Designing a minibinder against a HIT family hydrolase

The target is a HIT family hydrolase from Pseudomonadota: MSDCIFCKIAAGDIPANKVYEDDDVVAFHDIKPAGDVHFLLVPKRHVESLAHCSADDAAMLAKLMLLVPKLAAEQGLAGGFKTAINTGRGGGQEVFHLHVHVYGNK

The starting design is a minibinder of 72 residues: QNYPGAVKVKVFDYKGYDVELPLYEDSDGSKSVIVRLTKDGEPEYFISEYHDKPREEVLEEARENVKEYLDR

Backbone model:
Amino acid sequence: MSDCIFCKIAAGDIPANKVYEDDDVVAFHDIKPAGDVHFLLVPKRHVESLAHCSADDAAMLAKLMLLVPKLAAEQGLAGGFKTAINTGRGGGQEVFHLHVHVYGNK
Amino acid sequence: QNYPGAVKVKVFDYKGYDVELPLYEDSDGSKSVIVRLTKDGEPEYFISEYHDKPREEVLEEARENVKEYLDR
Repeated sequence: MSDCIFCKIAAGDIPANKVYEDDDVVAFHDIKPAGDVHFLLVPKRHVESLAHCSADDAAMLAKLMLLVPKLAAEQGLAGGFKTAINTGRGGGQEVFHLHVHVYGNK
Repeated sequence: QNYPGAVKVKVFDYKGYDVELPLYEDSDGSKSVIVRLTKDGEPEYFISEYHDKPREEVLEEARENVKEYLDR
């Protein structure tokens, strides 16, 4: 709950260079580059993974997905990008707070 | 720099940057390093996430990721 690293970043308790922030979502850069640009798009509400979402999360999921191309373009990826949601350990998820990887080459 | 909540902090210099690697842990075994890079201005921060790795291994990987990023 309060010890979740991504929740702390969303609350401003841990500093991050934010690519984007509003009342519901925060985005910040990843140092493990999968391309020239790599950022994470994170809902401020704590949901453990995509597999833990329900119909009640539909509006949150829609907002996340619609922000992806907008933020990707602002970061120089208008020519194309990849979007990945790692789900569970078998899917490569390392921090268990839902987040969307967005990456590509300028 | 003071990093409340960090379980360990590594520091080093590289290519004129002061690099600080505070390590944070969740109760579920998730780990993150919030990389802080400072050179002649405001710091820049980057995320590096890990799971099921020992602290020293995580910090070494974070250090190598920083060097790779700065070598570009």

The site centres on a target strand that includes F28 and H29, and on the loop that follows through D30, I31, K32 and P33. Nearby, the target presents hydrophobic I5, F6 and I14, a loop stretch of P15, A16 and N17, and a mixed patch of R89, E94, V95, F96 and H99. The binder lays its fourth strand across this site, supported by its second and third strands and its helix.

Every structure and binding effect described here is predicted by computation rather than measured. Each round makes a substitution in the binder and compares the variant with the best design so far.

1. Is the F46->I variant predicted to bind less well than the starting design? Result: yes, weaker binding is predicted. On the binder's fourth strand, F46 rests against target H29, D30 and I31. With isoleucine, the binder cannot be placed reliably on the target, so there are no new contacts to inspect. A broad ring may cover this stretch better than a smaller, branched side chain. F46 stays.

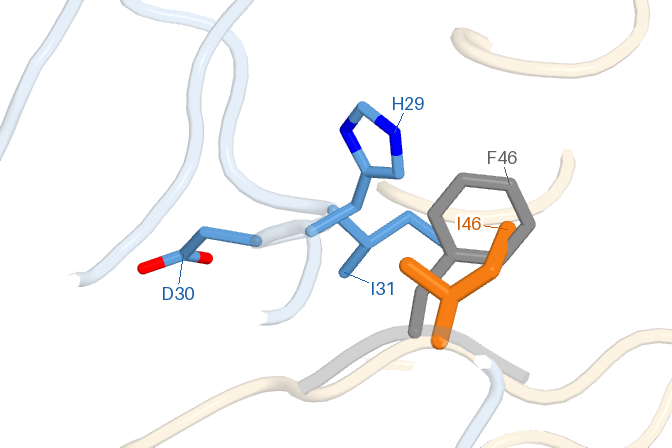
F46->I beside target H29, D30 and I31, with the old side chain in gray, the new one in orange and target residues in blue. Throughout, dashed lines are the polar contacts of just the one model drawn; only those that persist from model to model count as bonds in the text.

2. How does E49->L rate: helps, hurts, or neutral? Result: it is predicted to help greatly. Binder E49, on the fourth strand, hydrogen-bonds to target H99 and H101, but its negative charge sits close to target D30 and E94. Leucine gives up those bonds, keeps the contacts with target E94, V95 and H99 and the backbone hydrogen bond to K32, and also reaches target F6. Elsewhere, binder I34, V35 and I47 gain contacts, while binder H51 loses a hydrogen bond. Relief of charge repulsion and a better hydrophobic fit probably outweigh the lost bonds. L49 is carried forward.

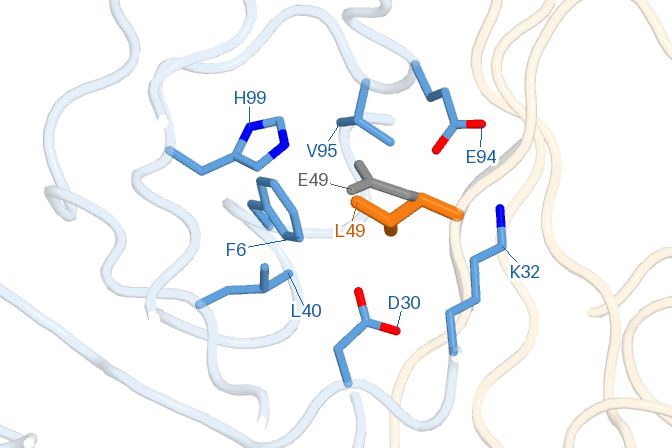
E49->L among target F6, D30, K32, E94, V95 and H99.

3. With Y45->V, is predicted binding tightened or loosened? Result: much loosened, according to the prediction. Binder Y45, on the fourth strand, lies along target P15, A16 and N17, and its backbone hydrogen-bonds to N17. Valine loses both that bond and the contact with P15, and binder I47 and V66 also lose contacts. A new salt bridge from binder D28 to target R89 apparently cannot compensate. Y45 stays.

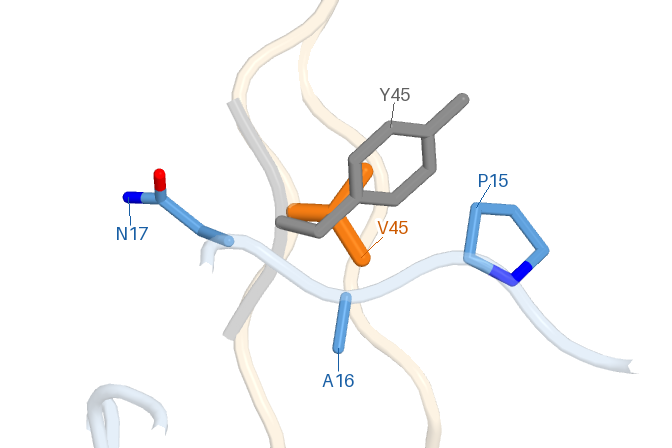
Y45->V beside target P15, A16 and N17.

4. Is E44->D expected to enhance binding? Result: no, predicted binding is essentially unaltered. Binder E44, on the fourth strand, only grazes target N17. The shorter aspartate forms a hydrogen bond to N17, but the backbone of binder Y45 loses its own bond to that residue. The gain and the loss may simply cancel. E44 is retained.

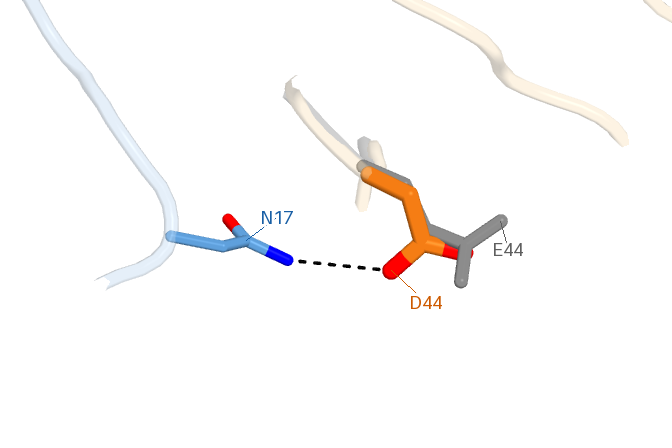
E44->D beside target N17.

5. Does I47->H improve modelled binding, or is it a liability? Result: it is predicted to be a serious liability. Binder I47, in the middle of the fourth strand, nestles against target F6, F28 and D30, while its backbone pairs with those of target H29 and I31. The histidine variant yields no trustworthy bound arrangement. A polar ring plausibly suits these aromatic neighbours less well than isoleucine does. I47 stays.

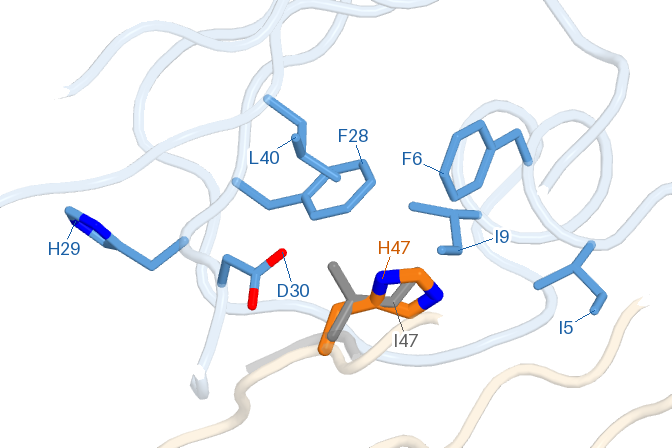
I47->H among target I5, F6, I9, F28, H29, D30 and L40.

6. What is the predicted verdict on Y24->I: tighter, looser, or the same? Result: far looser, as computed. On the binder's second strand, Y24 covers target I5 and I14. With isoleucine, the binder's position on the target becomes too uncertain to read contacts from. Hydrophobic character alone seems insufficient here, and the reach or flat face of the ring may be what matters. Y24 stays.

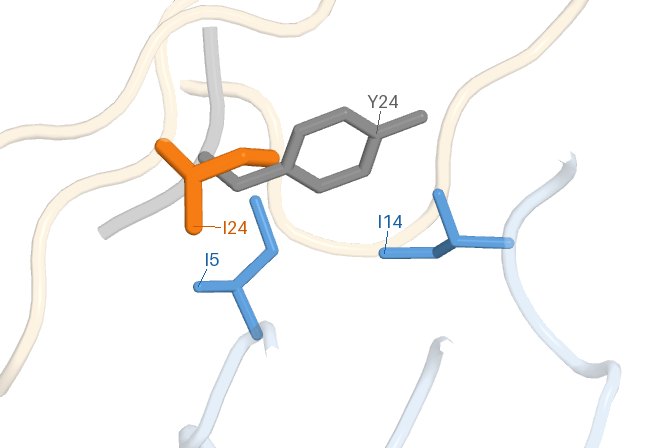
Y24->I beside target I5 and I14.

7. Is the H51->I variant expected to bind less well than the best design so far? Result: no, better binding is expected. At the end of the fourth strand, binder H51 now touches target R89 and E94. Isoleucine keeps both contacts and adds target F96, which binder D28 also comes to touch. Binder R72 gains contact with target D36, while binder S27 loses its backbone hydrogen bond to target D3. The likely benefit is a nonpolar side chain against the F96 ring. I51 is carried forward with L49.

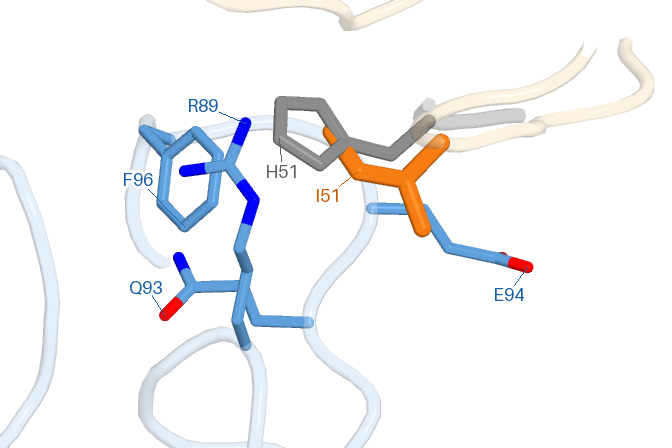
H51->I beside target R89, Q93, E94 and F96.

8. How does E42->K rate: helps, hurts, or neutral? Result: neutral in the prediction. Binder position 42 lies early in the fourth strand, where neither glutamate nor lysine makes lasting contact with the target. The charge reversal is probably too far from the interface to matter. Binder R72 loses a contact with target D36 at no evident cost. E42 is retained.

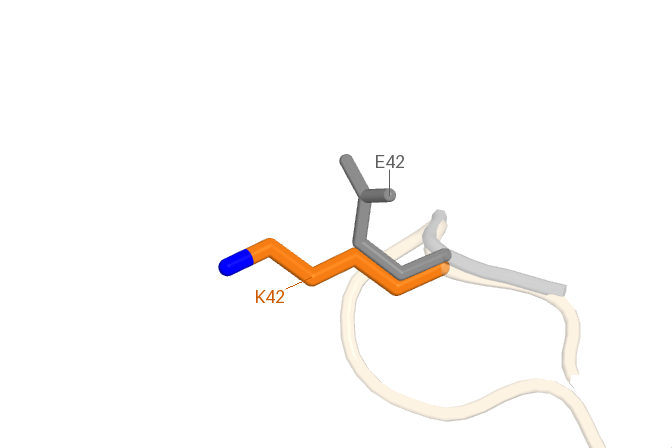
E42->K, with no target residue close enough to be drawn.

9. With Y45->L, is computed binding tightened or loosened? Result: the prediction is that it loosens greatly. Leucine still lies against target P15, A16 and N17, as tyrosine does, but the backbone hydrogen bond to N17 disappears. That loss may contribute in this design, although so small a change in contacts does not account well for so large a drop. Y45 stays.

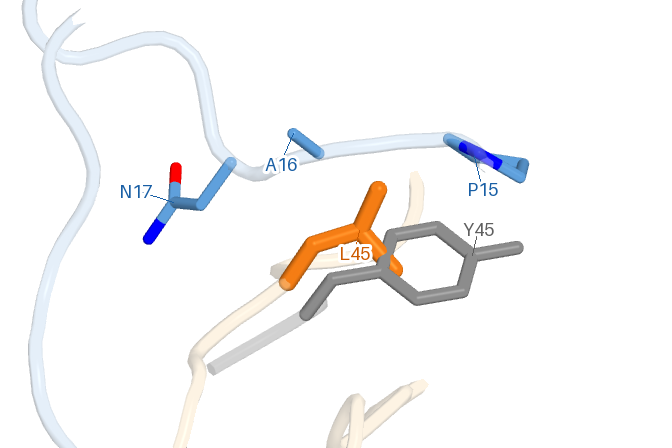
Y45->L beside target P15, A16 and N17.

10. Is Y3->F predicted to enhance binding? Result: no, computed binding is about the same. Binder Y3 sits in a loop near the start of the chain, and neither it nor phenylalanine engages the target consistently. Removing the hydroxyl presumably takes nothing from the interface. Y3 is retained.

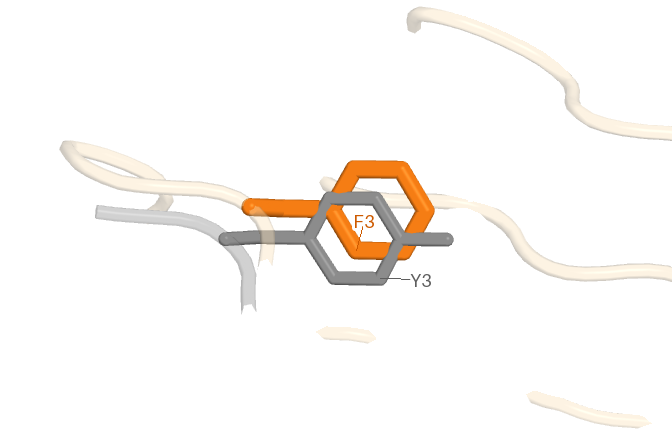
Y3->F, with no target residue near enough to appear.

11. Does D28->E improve computed binding, or is it a liability? Result: it improves predicted binding. In the loop between the binder's second and third strands, D28 touches target F96 and makes a backbone hydrogen bond to target R89. Glutamate does the same. Next door, binder S27 regains its backbone hydrogen bond to target D3, while binder R72 loses a contact with target D36. The longer side chain may let the loop settle more comfortably, but its own contacts do not explain the gain. E28 is carried forward with L49 and I51.

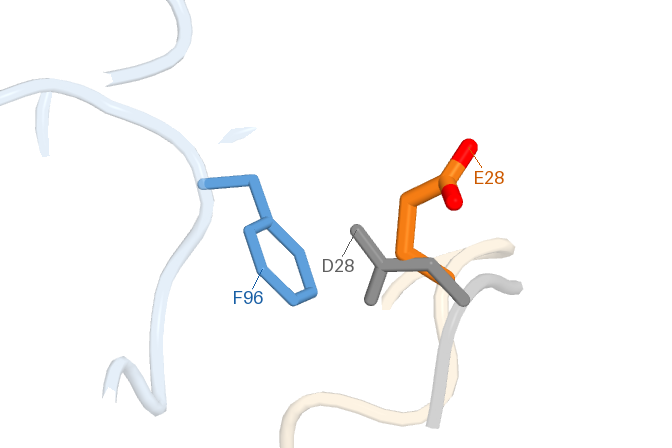
D28->E beside target F96.

12. What is the predicted verdict on Y45->L now that the binder carries E28: tighter, looser, or the same? Result: about the same, as modelled. Leucine again keeps the contacts with target P15, A16 and N17 and loses the backbone hydrogen bond. This time binder F46 also gains contact with target D30. Only D28->E separates this variant from the one in round 9, which suggests that the cost of a substitution can depend on the rest of the binder. With no gain on offer, Y45 stays.

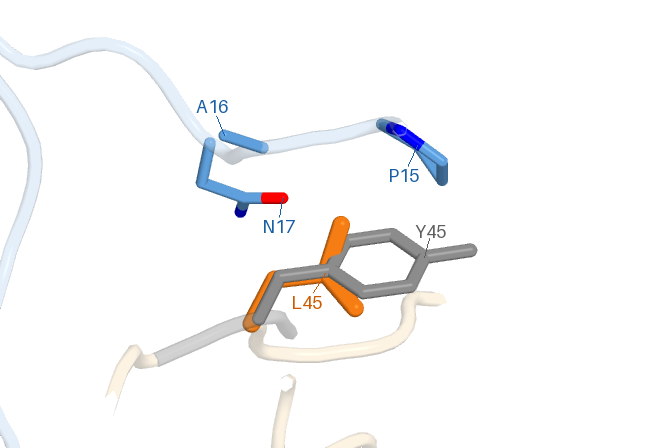
Y45->L with target P15, A16 and N17.

13. Is I47->H, made in the design carrying E28 and I51, expected to weaken binding? Result: yes, much weaker binding is predicted. Here the contacts can be inspected. Histidine preserves the backbone pairing with target H29 and I31 and still meets F28, but it leaves target F6 and D30 and touches I9 instead. Binder E28 and I34 lose contacts, and binder Y45 loses its hydrogen bond to target N17. Together with round 5, this suggests that strand pairing needs the support of a well-fitting hydrophobic side chain. I47 stays.

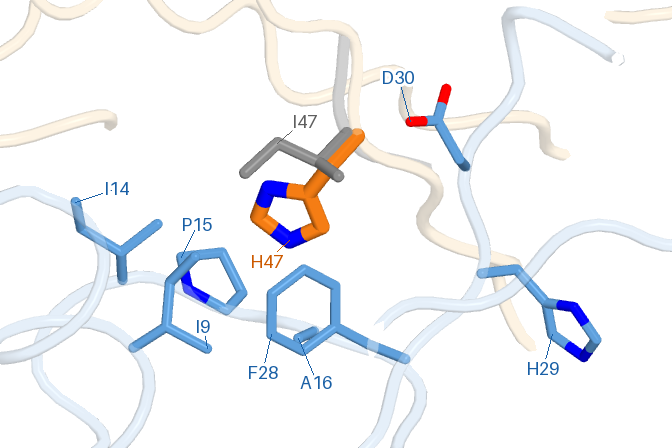
I47->H among target I9, I14, P15, A16, F28, H29 and D30.

14. How does Y45->A rate: helps, hurts, or neutral? Result: it is expected to hurt badly. Alanine touches only target A16, giving up P15 and N17 along with the backbone hydrogen bond. Its methyl group seems to offer this target loop nothing in exchange for what is lost. Y45 stays.

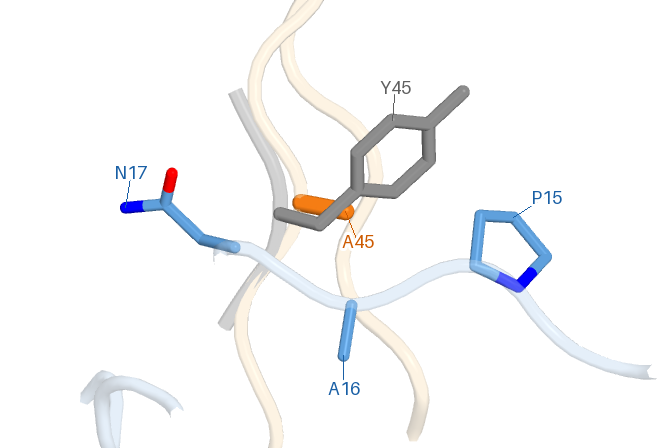
Y45->A beside target P15, A16 and N17.

15. With Y45->S, is modelled binding tightened or loosened? Result: seemingly neither, going by the prediction. Serine no longer covers target P15 and A16, but it touches N17 and hydrogen-bonds to both its backbone and its side chain. Binder F46 and I47 gain contacts with target D30 and L40 respectively, while binder I34 loses target I14 and binder R72 loses a hydrogen bond. The contrast with alanine suggests that polar bonding to N17 can stand in for the broad cover of a ring. The variant is no improvement, so Y45 is retained.

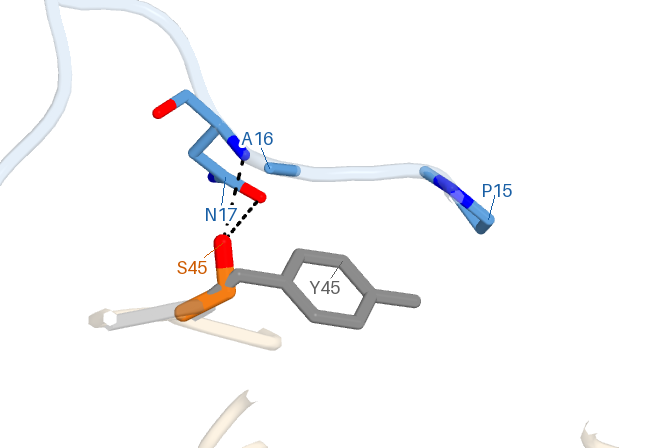
Y45->S beside target P15, A16 and N17.

16. Is I51->G expected to enhance binding? Result: no, it sharply reduces predicted binding. Binder I51 leans on target R89, E94 and F96, whereas glycine merely brushes E94. Binder E28 also loses its hold on target R89 and F96, and binder S30 parts from target V95. The isoleucine probably supports this whole corner of the interface, and glycine's flexibility may also unsettle the end of the strand. I51 stays.

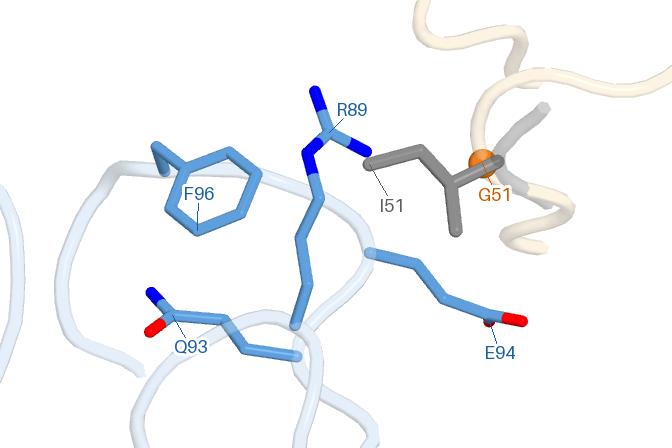
I51->G beside target R89, Q93, E94 and F96.

17. Does E61->D improve predicted binding, or is it a liability? Result: neither, as it is computed to be neutral. Position 61 lies in the binder's helix and has no persistent contact with the target in either form. Shortening the side chain while keeping its charge appears to leave the interface undisturbed. E61 is retained.

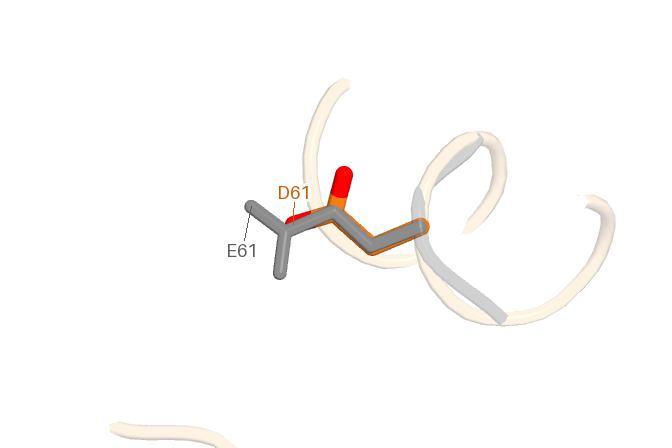
E61->D, with no target residue close enough to be shown.

The best design overall combines E49->L, H51->I and D28->E, and is predicted to bind far better than the starting design. Its sequence is: QNYPGAVKVKVFDYKGYDVELPLYEDSEGSKSVIVRLTKDGEPEYFISLYIDKPREEVLEEARENVKEYLDR

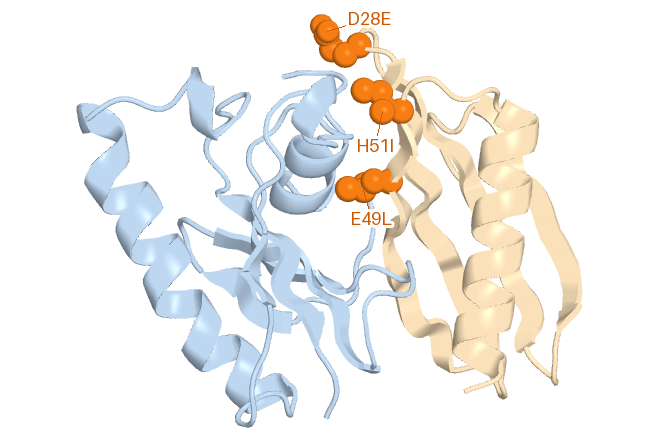
The whole final complex, with the target in pale blue, the binder in pale orange and the side chains that differ from the start as orange spheres.

Against this target, the predictions favor a binder strand that pairs with the backbone of target H29 and I31 and carries well-fitted hydrophobic side chains. Binder I47 meets target F6 and F28, binder L49 meets target F6 and V95, and binder I51 meets target F96. Aromatic rings are favored over isoleucine at binder position 46, against target H29 and I31, and at position 24, against target I5 and I14. In the binder loop beside target F96, glutamate is favored over aspartate at position 28.

At binder position 45, tyrosine is the dependable choice, covering the target loop while its backbone bonds to N17. Serine and leucine roughly match it in the design carrying E28, although leucine fares much worse without E28. Valine and alanine both fare poorly where they are tried.

The predictions argue against a negative charge at binder position 49 near target D30 and E94, even one that makes hydrogen bonds, and against histidine at binder position 47 or glycine at 51. The substitutions tried at binder positions 3, 42, 44 and 61, at the rim of the interface or away from it, make little predicted difference.